Student: The target is a DUF4468 domain-containing protein from Flavobacterium: MKTKLILLLLLCSFTSFSQTIEKLRVATKKIYDANYTMDFDTIVNLTYPKIVETLGGKNAMLNKLDSDYQNEEFRMRLELVTPVFQYSEIKKIEGKTFCVITYKNPIRYFFENKLDSDAAINKANWLTENSSTKEVFFEPKRNSINVKRISKLVAIADETTSKEWKFFNFDDSSQREIFKTLFIENTKKELGF
The starting minibinder is: NEEEILEALRKIIEKLEEIFSKDDLIALLLFFLKRLRKKVKYYEKKAKKYPEGSPEAIAYEKIVRFLNKMIRVMMLQIYKLEEEIEAEEEQ

Folding the sequences together gives this model.
């Protein structure tokens, strides 16, 4: 009788943990798909609330997303329909639940004006300096630059998110800086930063 | 209703695929995208002439957001057409 009760309690705990991981996989796919289809309202809704506040609110972040994806100079496209996500251990640190997600996330910039050799070198150098990769390749035939980027998301669930998974996008330097100011050194060390 | 207008735009582009080659349609969409960008800048400047949060600024900002939604619809169609061309070339 006691053995069956203990097994039932363990089974209930296991199913709760499985539902937490499944919700994370669903949320991660959702924010990636929102980036791929430029569904910026969904991106903002899945962004950690303090980021949206610090950037000046929803409309300010929507405007920034539009400028990041296209302007008079370029259009930007995510290359993968379905990336392969690598999830860290889920860690609870000071009442907040974290997971670091790493994935290959190549992007392509299509330039509105034809780049000659010197302009292409300058743009590739700029992208190398502003990305986490040196794998930056100009394709003259398409007038485009491919960036074979490795991306990270930091997923957080806490009271400010109503225990739902929200994200820091570490491809955005503003979000990296906000992360640094919000969390103490011990939290960053435990997540591998 | 904005969503109905955006869906109508998608359907118009799909019908234009029946008339234009994929390369010609991409060129046409890029031409309109450039013109939409000019309109976005125009209305952004108009919004900034009014106090932040004023009825006039909000109205112009709504126009800017809608124009950017149209640009995103066109970008997705351009990318779809580019993928179709590449798939045909591999055959």
């Amino acid at each position: 009788m006691k053995t069956k009760l203990i097994l039932l309690l363990l089974l209930c705990s296991f199913t709760s943990f499985s539902q937490t991981i499944e919700k994370l996989r669903v949320a991660t796919k959702k924010i990636y798909d929102a980036n791929y289809t430029m569904d910026f309202d969904t991106i903002v809704n899945l962004t950690y609330p303090k980021i949206v506040e610090t950037l000046g609110g929803k409309n300010a972040m929507l405007n920034k997303l539009d400028s990041d994806y296209q302007n008079e100079e370029f259009r930007m496209r995510l290359e993968l329909v379905t990336p392969v996500f690598q999830y860290s251990e889920i860690k609870k640190i000071e009442g907040k639940t974290f997971c670091v997600i790493t994935y290959k996330n190549p992007i392509r910039y299509f330039f509105e004006n034809k780049l000659d050799s010197d302009a292409a070198i300058n743009k590739a150098n700029w992208l190398t300096e502003n990305s986490s990769t040196k794998e930056v390749f100009f394709e003259p035939k398409r007038n485009s630059i491919n960036v074979k980027r490795i991306s990270k998301l930091v997923a957080i669930a806490d009271e400010t998110t109503s225990k739902e998974w929200k994200f820091f996008n570490f491809d955005d330097s503003s979000q990296r800086e906000i992360f640094k100011t919000l969390f103490i050194e011990n939290t960053k060390k435990e997540l591998g930063f | 209703n904005e969503e109905e207008i955006l869906e109508a735009l998608r359907k118009i582009i799909e019908k234009l695929e029946e008339i234009f080659s994929k390369d010609d349609l991409i060129a046409l969409l890029l031409f309109f995208l450039k013109r939409l960008r000019k309109k976005v800048k125009y209305y952004e400047k108009k919004a900034k002439k009014y106090p932040e949060g004023s009825p006039e600024a909000i109205a112009y900002e709504k126009i800017v957001r809608f124009l950017n939604k149209m640009i995103r619809v066109m970008m997705l169609q351009i990318y779809k057409l580019e993928e179709e061309i590449e798939a045909e070339e591999e055959q």

Tutor: Every structure and outcome here is computed, not measured in an assay.

Student: Would L30N, R65F and Y79N disrupt binding?

Tutor: Yes, predicted binding falls sharply, with no reliable pose. Originally, binder Leu30 rests against target Arg75, and Arg65 hydrogen-bonds to target Asn59. Binder Tyr79 lies against target Arg75, Arg77 and Phe110 and bonds to Met76's backbone. No single substitution can be blamed.

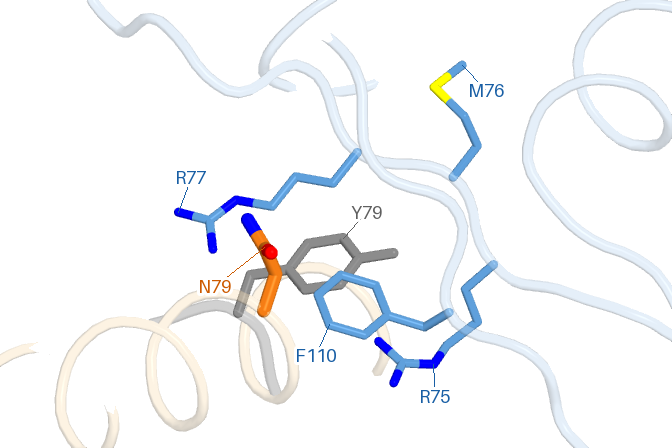
Y79N on the earlier pose near target Arg75, Met76, Arg77 and Phe110, with old side chains gray, new ones orange and target residues blue. Here and below, any dashes link polar atoms that lie close in one sampled model; a bond that most other predictions lack is treated as absent in the text.

Student: Do R37L and R65F give the target a stronger partner?

Tutor: No, a far weaker one is predicted, again without a dependable pose. Leucine cannot make binder Arg37's hydrogen bonds to target Gln70 and Asn71, or its salt bridge to Glu112. Both variants share R65F, making it a suspect.

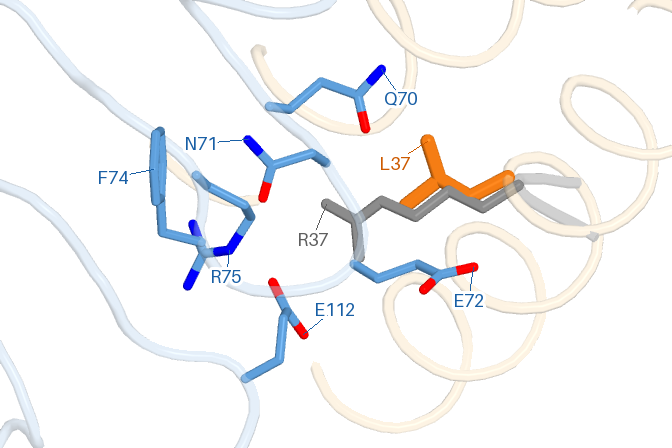
R37L on the earlier pose near target Gln70, Asn71 and Glu112.

Student: Summarise the effect of L76Q, I78Y and Y79D.

Tutor: Greatly reduced binding is predicted, and placement is uncertain. Binder Leu76 sits against target Thr37 and Met38, while Ile78 only grazes target Arg75. Making both 76 and 79 small or polar may sacrifice too much packing.

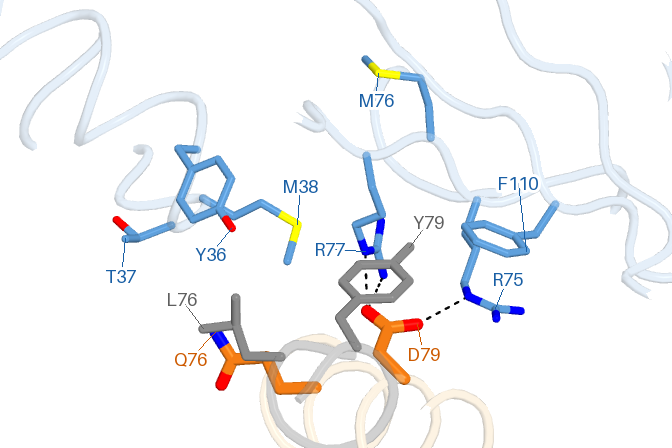
Y79D and L76Q near target Thr37, Met38, Arg75 and Arg77.

Student: Is the variant with L30A, R37W and R72G stronger?

Tutor: No, it is modelled as far weaker, with no trustworthy pose. Besides Leu30 and Arg37, the binder loses Arg72, which lies against target Met38 and Phe40 and pairs with Asp66. Glycine offers no side chain and may loosen the helix.

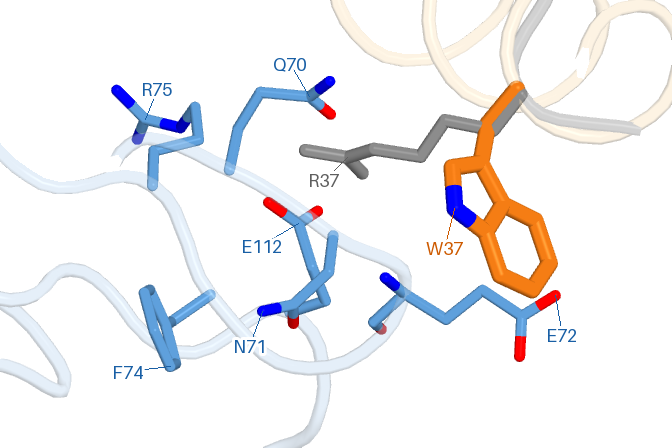
R37W on the earlier pose near target Gln70, Asn71 and Glu112.

Student: Would I71T, E82K and E86L disrupt binding?

Tutor: Yes, severely in the prediction, which finds no convincing pose. Binder Ile71 touches target Gln70, while Glu82 and Glu86 pair with target Arg75 and Arg142. Removing both acids and adding lysine probably suits this positive surface poorly.

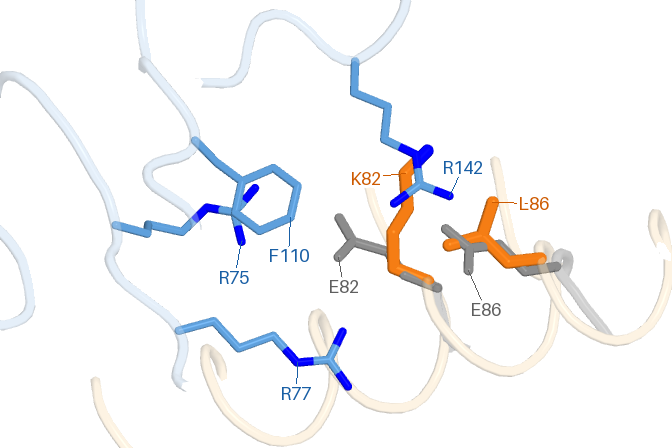
E82K and E86L on the earlier pose near target Arg75, Arg77 and Arg142.

Student: Do L33R, I78M and E83Y make a stronger partner?

Tutor: Yes, a stronger one is predicted, and it becomes the working design. Binder Leu33 merely brushed target Gln70. Arg33 hydrogen-bonds to it and takes over Arg37's links to target Glu112 and the Asn71 backbone. Binder Tyr83 trades a salt bridge with target Arg77 for packing against Arg77 and Tyr36, plus a bond to Leu78's backbone. Binder Met78, like the isoleucine, hardly reaches target Arg75.

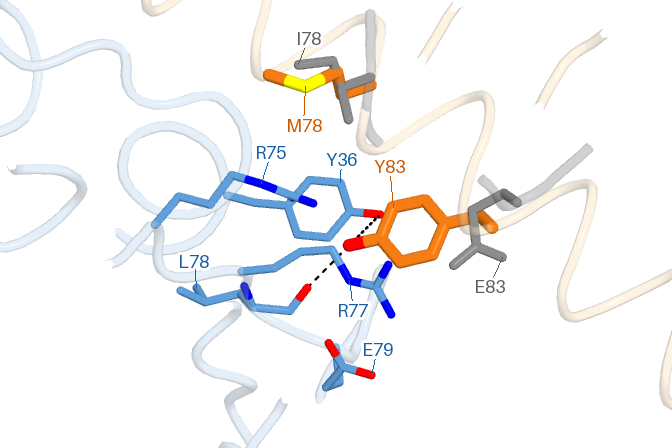
E83Y and I78M near target Tyr36, Arg75, Arg77 and Leu78.

Student: What follows from Y83L and E86H?

Tutor: Much weaker predicted binding, with no settled pose. Leucine lacks binder Tyr83's ring and hydroxyl, and histidine lacks the negative charge pairing Glu86 with target Arg77, Arg108 and Arg142. Either loss could matter.

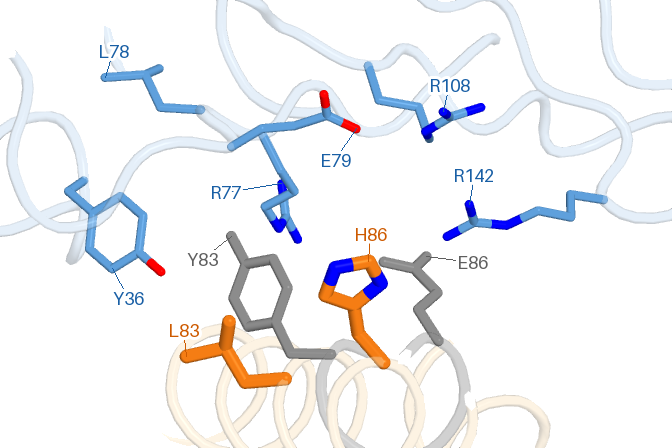
Y83L and E86H near target Tyr36, Arg77, Arg108 and Arg142.

Student: Does the variant with L30I, R33Y and R65K beat the working design?

Tutor: No, it is predicted to be far weaker and cannot be placed reliably. Binder Leu30 and Arg65 make only glancing contacts here, so losing Arg33's polar network is a plausible cause.

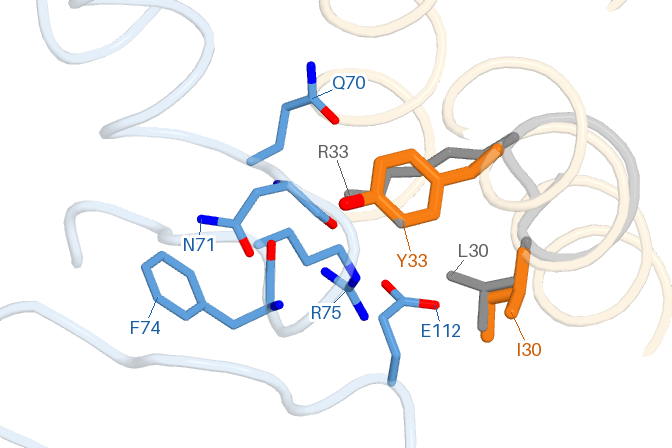
R33Y and L30I on the earlier pose near target Gln70, Asn71, Arg75 and Glu112.

Student: Would R37Y and Y79N disrupt binding?

Tutor: No, they enhance predicted binding, and both join the working design. Binder Tyr37 keeps the contact with target Asn71 and adds Glu72. Binder Asn79 retains only target Arg77, losing Arg75 and Met76, so contacts alone hardly explain the gain. Y79N, part of an earlier losing variant, is acceptable in this setting.

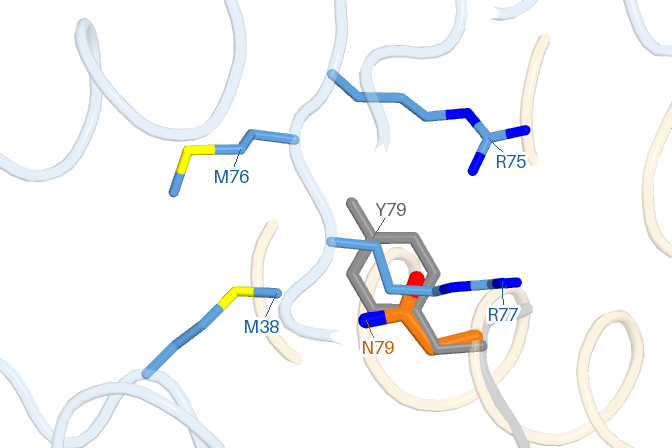
Y79N near target Arg75, Met76 and Arg77.

Student: Do D23E, E44K and E86L give a stronger partner?

Tutor: No, a weaker one is expected. Binder positions 23 and 44 have little target contact before or after. Leu86 gives up salt bridges to target Arg77 and Arg108, and binder Glu89 loses target Arg142, which together may explain the decline.

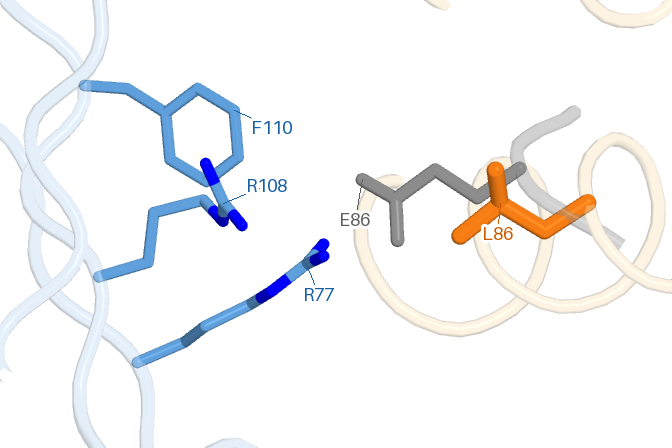
E86L near target Arg77, Arg108 and Phe110.

Student: Summarise the consequence of D23V, L76V and N79V.

Tutor: Computed binding drops steeply. Binder Val23 has no lasting contact, and Val79 still meets target Arg77. The shorter Val76 keeps target Met38 but loses Thr37. Valine also favors helices poorly, so two in one helix may hurt.

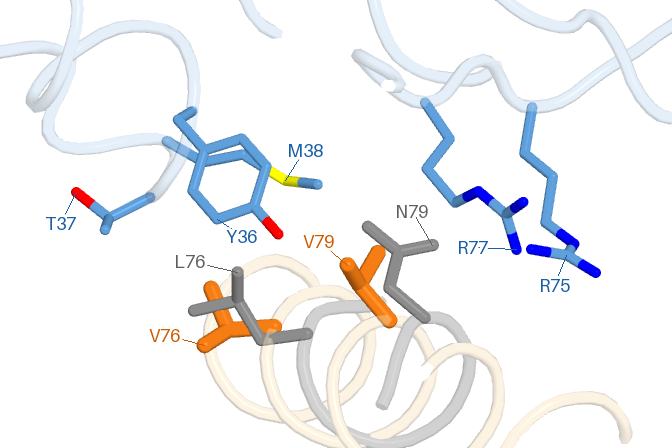
N79V and L76V near target Thr37, Met38 and Arg77.

Student: Is the variant with N68G, R72P and E82Q stronger?

Tutor: No, it is predicted to be far weaker, and it docks differently. Binder positions 68 and 72 lose their hold on target Asp66, and Gln82 leaves target Arg75 and Arg77, just brushing Asn59. Glycine and proline probably destabilize this helix.

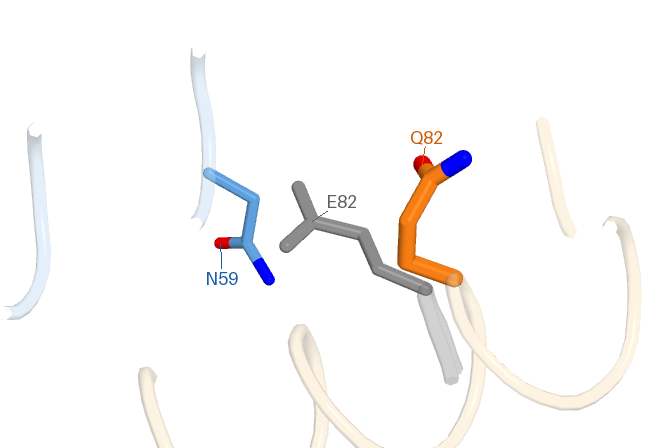
E82Q near target Asn59, with the old binder laid onto the variant's pose.

Student: Would L30N, Y37L and E44F disrupt binding?

Tutor: No, predicted binding improves, and this becomes the working design. Binder Asn30 exchanges packing on target Arg75 for a hydrogen bond to Glu112. Leu37 covers target Asn71 and Glu72 as tyrosine did, and Phe44 scarcely meets the target. Binder Arg33 gains packing against target Gln70 and Arg75. Leucine at 37 may work now because Arg33 supplies the polar links.

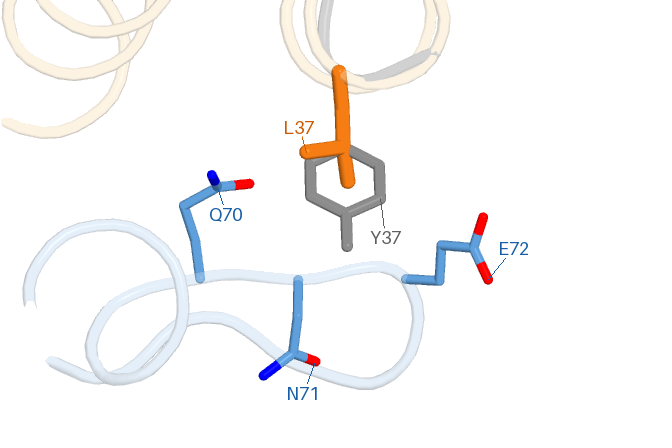
Y37L near target Gln70, Asn71 and Glu72.

Student: Do K34R, I71N and R72K make a stronger partner?

Tutor: No, the prediction is weaker. Binder Arg34 keeps the salt bridge to target Glu112, and Lys72 keeps target Met38, Phe40 and Asp66. However, binder Asn71 largely loses target Gln70, while Asn30's bond and part of Arg33's network disappear. Those losses may be responsible.

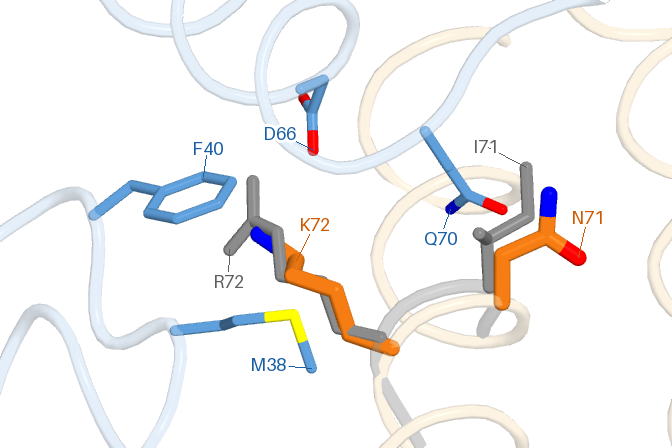
R72K and I71N near target Met38, Phe40, Asp66 and Gln70.

Student: What is the effect of K62E, N79Y and Y83Q?

Tutor: Essentially unaltered predicted binding, so the working design stays. Binder position 62 remains out of contact. Tyr79 regains broad packing from target Arg75 to Arg77 and on Phe110. Gln83 hydrogen-bonds to target Tyr36 but loses Leu78's backbone. Gains and losses may cancel.

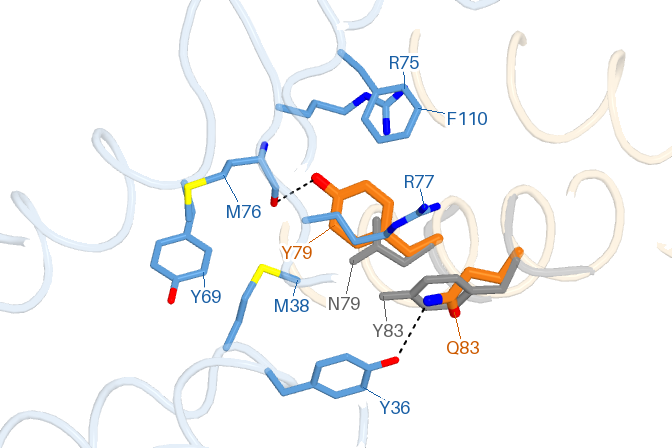
N79Y and Y83Q near target Tyr36, Arg75, Arg77 and Phe110.

Student: Is the variant with K34Y and E86R stronger?

Tutor: No, it is modelled as equivalent and is not kept. Binder Tyr34 replaces a salt bridge with packing on target Glu72 and Glu112. Arg86 faces the like charges of target Arg77, Arg108 and Arg142 but pairs with Glu139, perhaps compensating. An acid at 86 is therefore not indispensable.

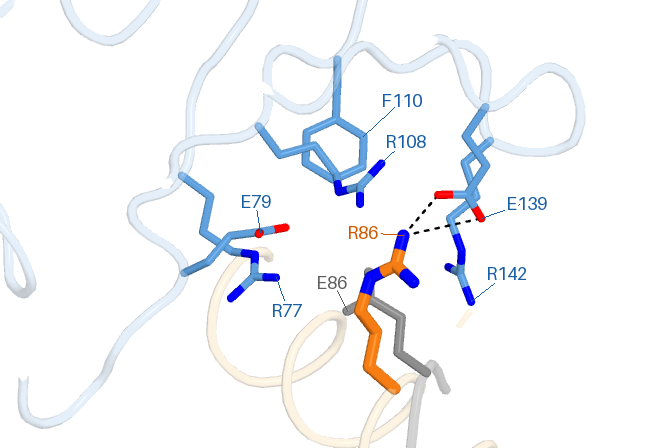
E86R near target Arg77, Arg108, Glu139 and Arg142.

Student: Would K34A and E89D disrupt binding?

Tutor: No, predicted binding looks undisturbed, and the working design stands. Binder Ala34 loses target Glu112, suggesting that this salt bridge is dispensable. Asp89 switches the binder's pairing from target Lys141 to Arg142.

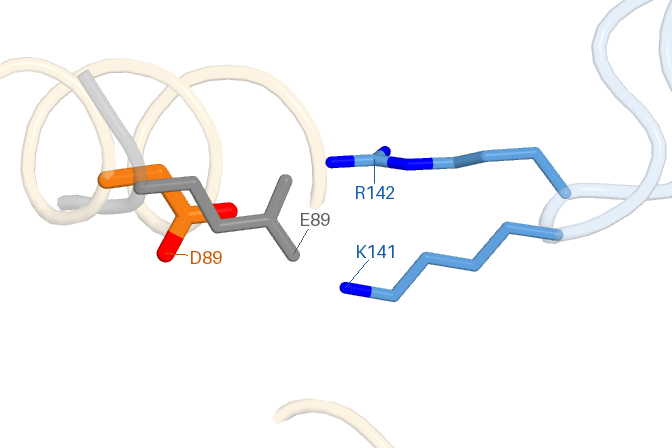
E89D near target Lys141 and Arg142.

Student: Which design is best overall?

Tutor: The one carrying L30N, L33R, R37L, E44F, I78M, Y79N and E83Y. It is predicted to bind far better than the start, with a confidently modelled interface: NEEEILEALRKIIEKLEEIFSKDDLIALLNFFRKRLLKKVKYYFKKAKKYPEGSPEAIAYEKIVRFLNKMIRVMMLQMNKLEYEIEAEEEQ

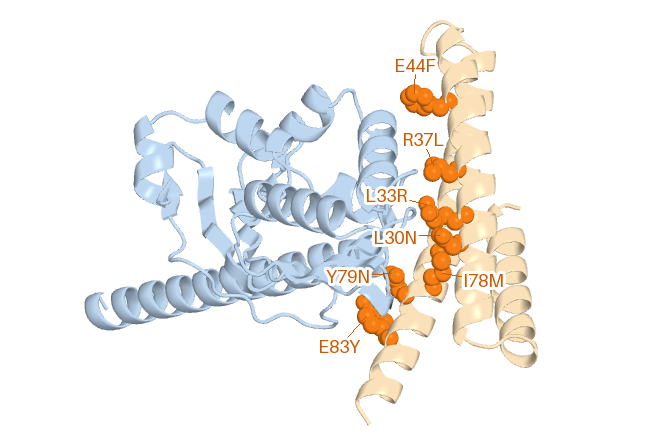
The final complex, with the target pale blue, the binder pale orange and side chains that differ from the start as orange spheres.

Student: What does this target want from a binder?

Tutor: Substitutions always came in groups, so each preference is an inference. On the binder's second helix, the predictions favor arginine at 33 for target Gln70, Asn71 and Glu112. With that in place, they favor a hydrogen-bonding side chain at 30 and leucine or tyrosine at 37.

On the third helix, they favor keeping Ile71, Met75 and Leu76 against target Gln70, Met38 and Thr37, with Asn68 and Arg72 holding target Asp66. Binder Glu82 suits target Arg75 and Arg77, and Tyr83 packs against target Tyr36, although glutamine there is tolerated alongside Tyr79. Binder position 86 fares best charged, while 34, 79 and 89 allow some variety.

The predictions argue against glycine or proline in this helix, smaller or polar residues at 71 and 76, and removing the acid at 82. Every variant replacing binder Arg65 also fares badly, so it is safest kept.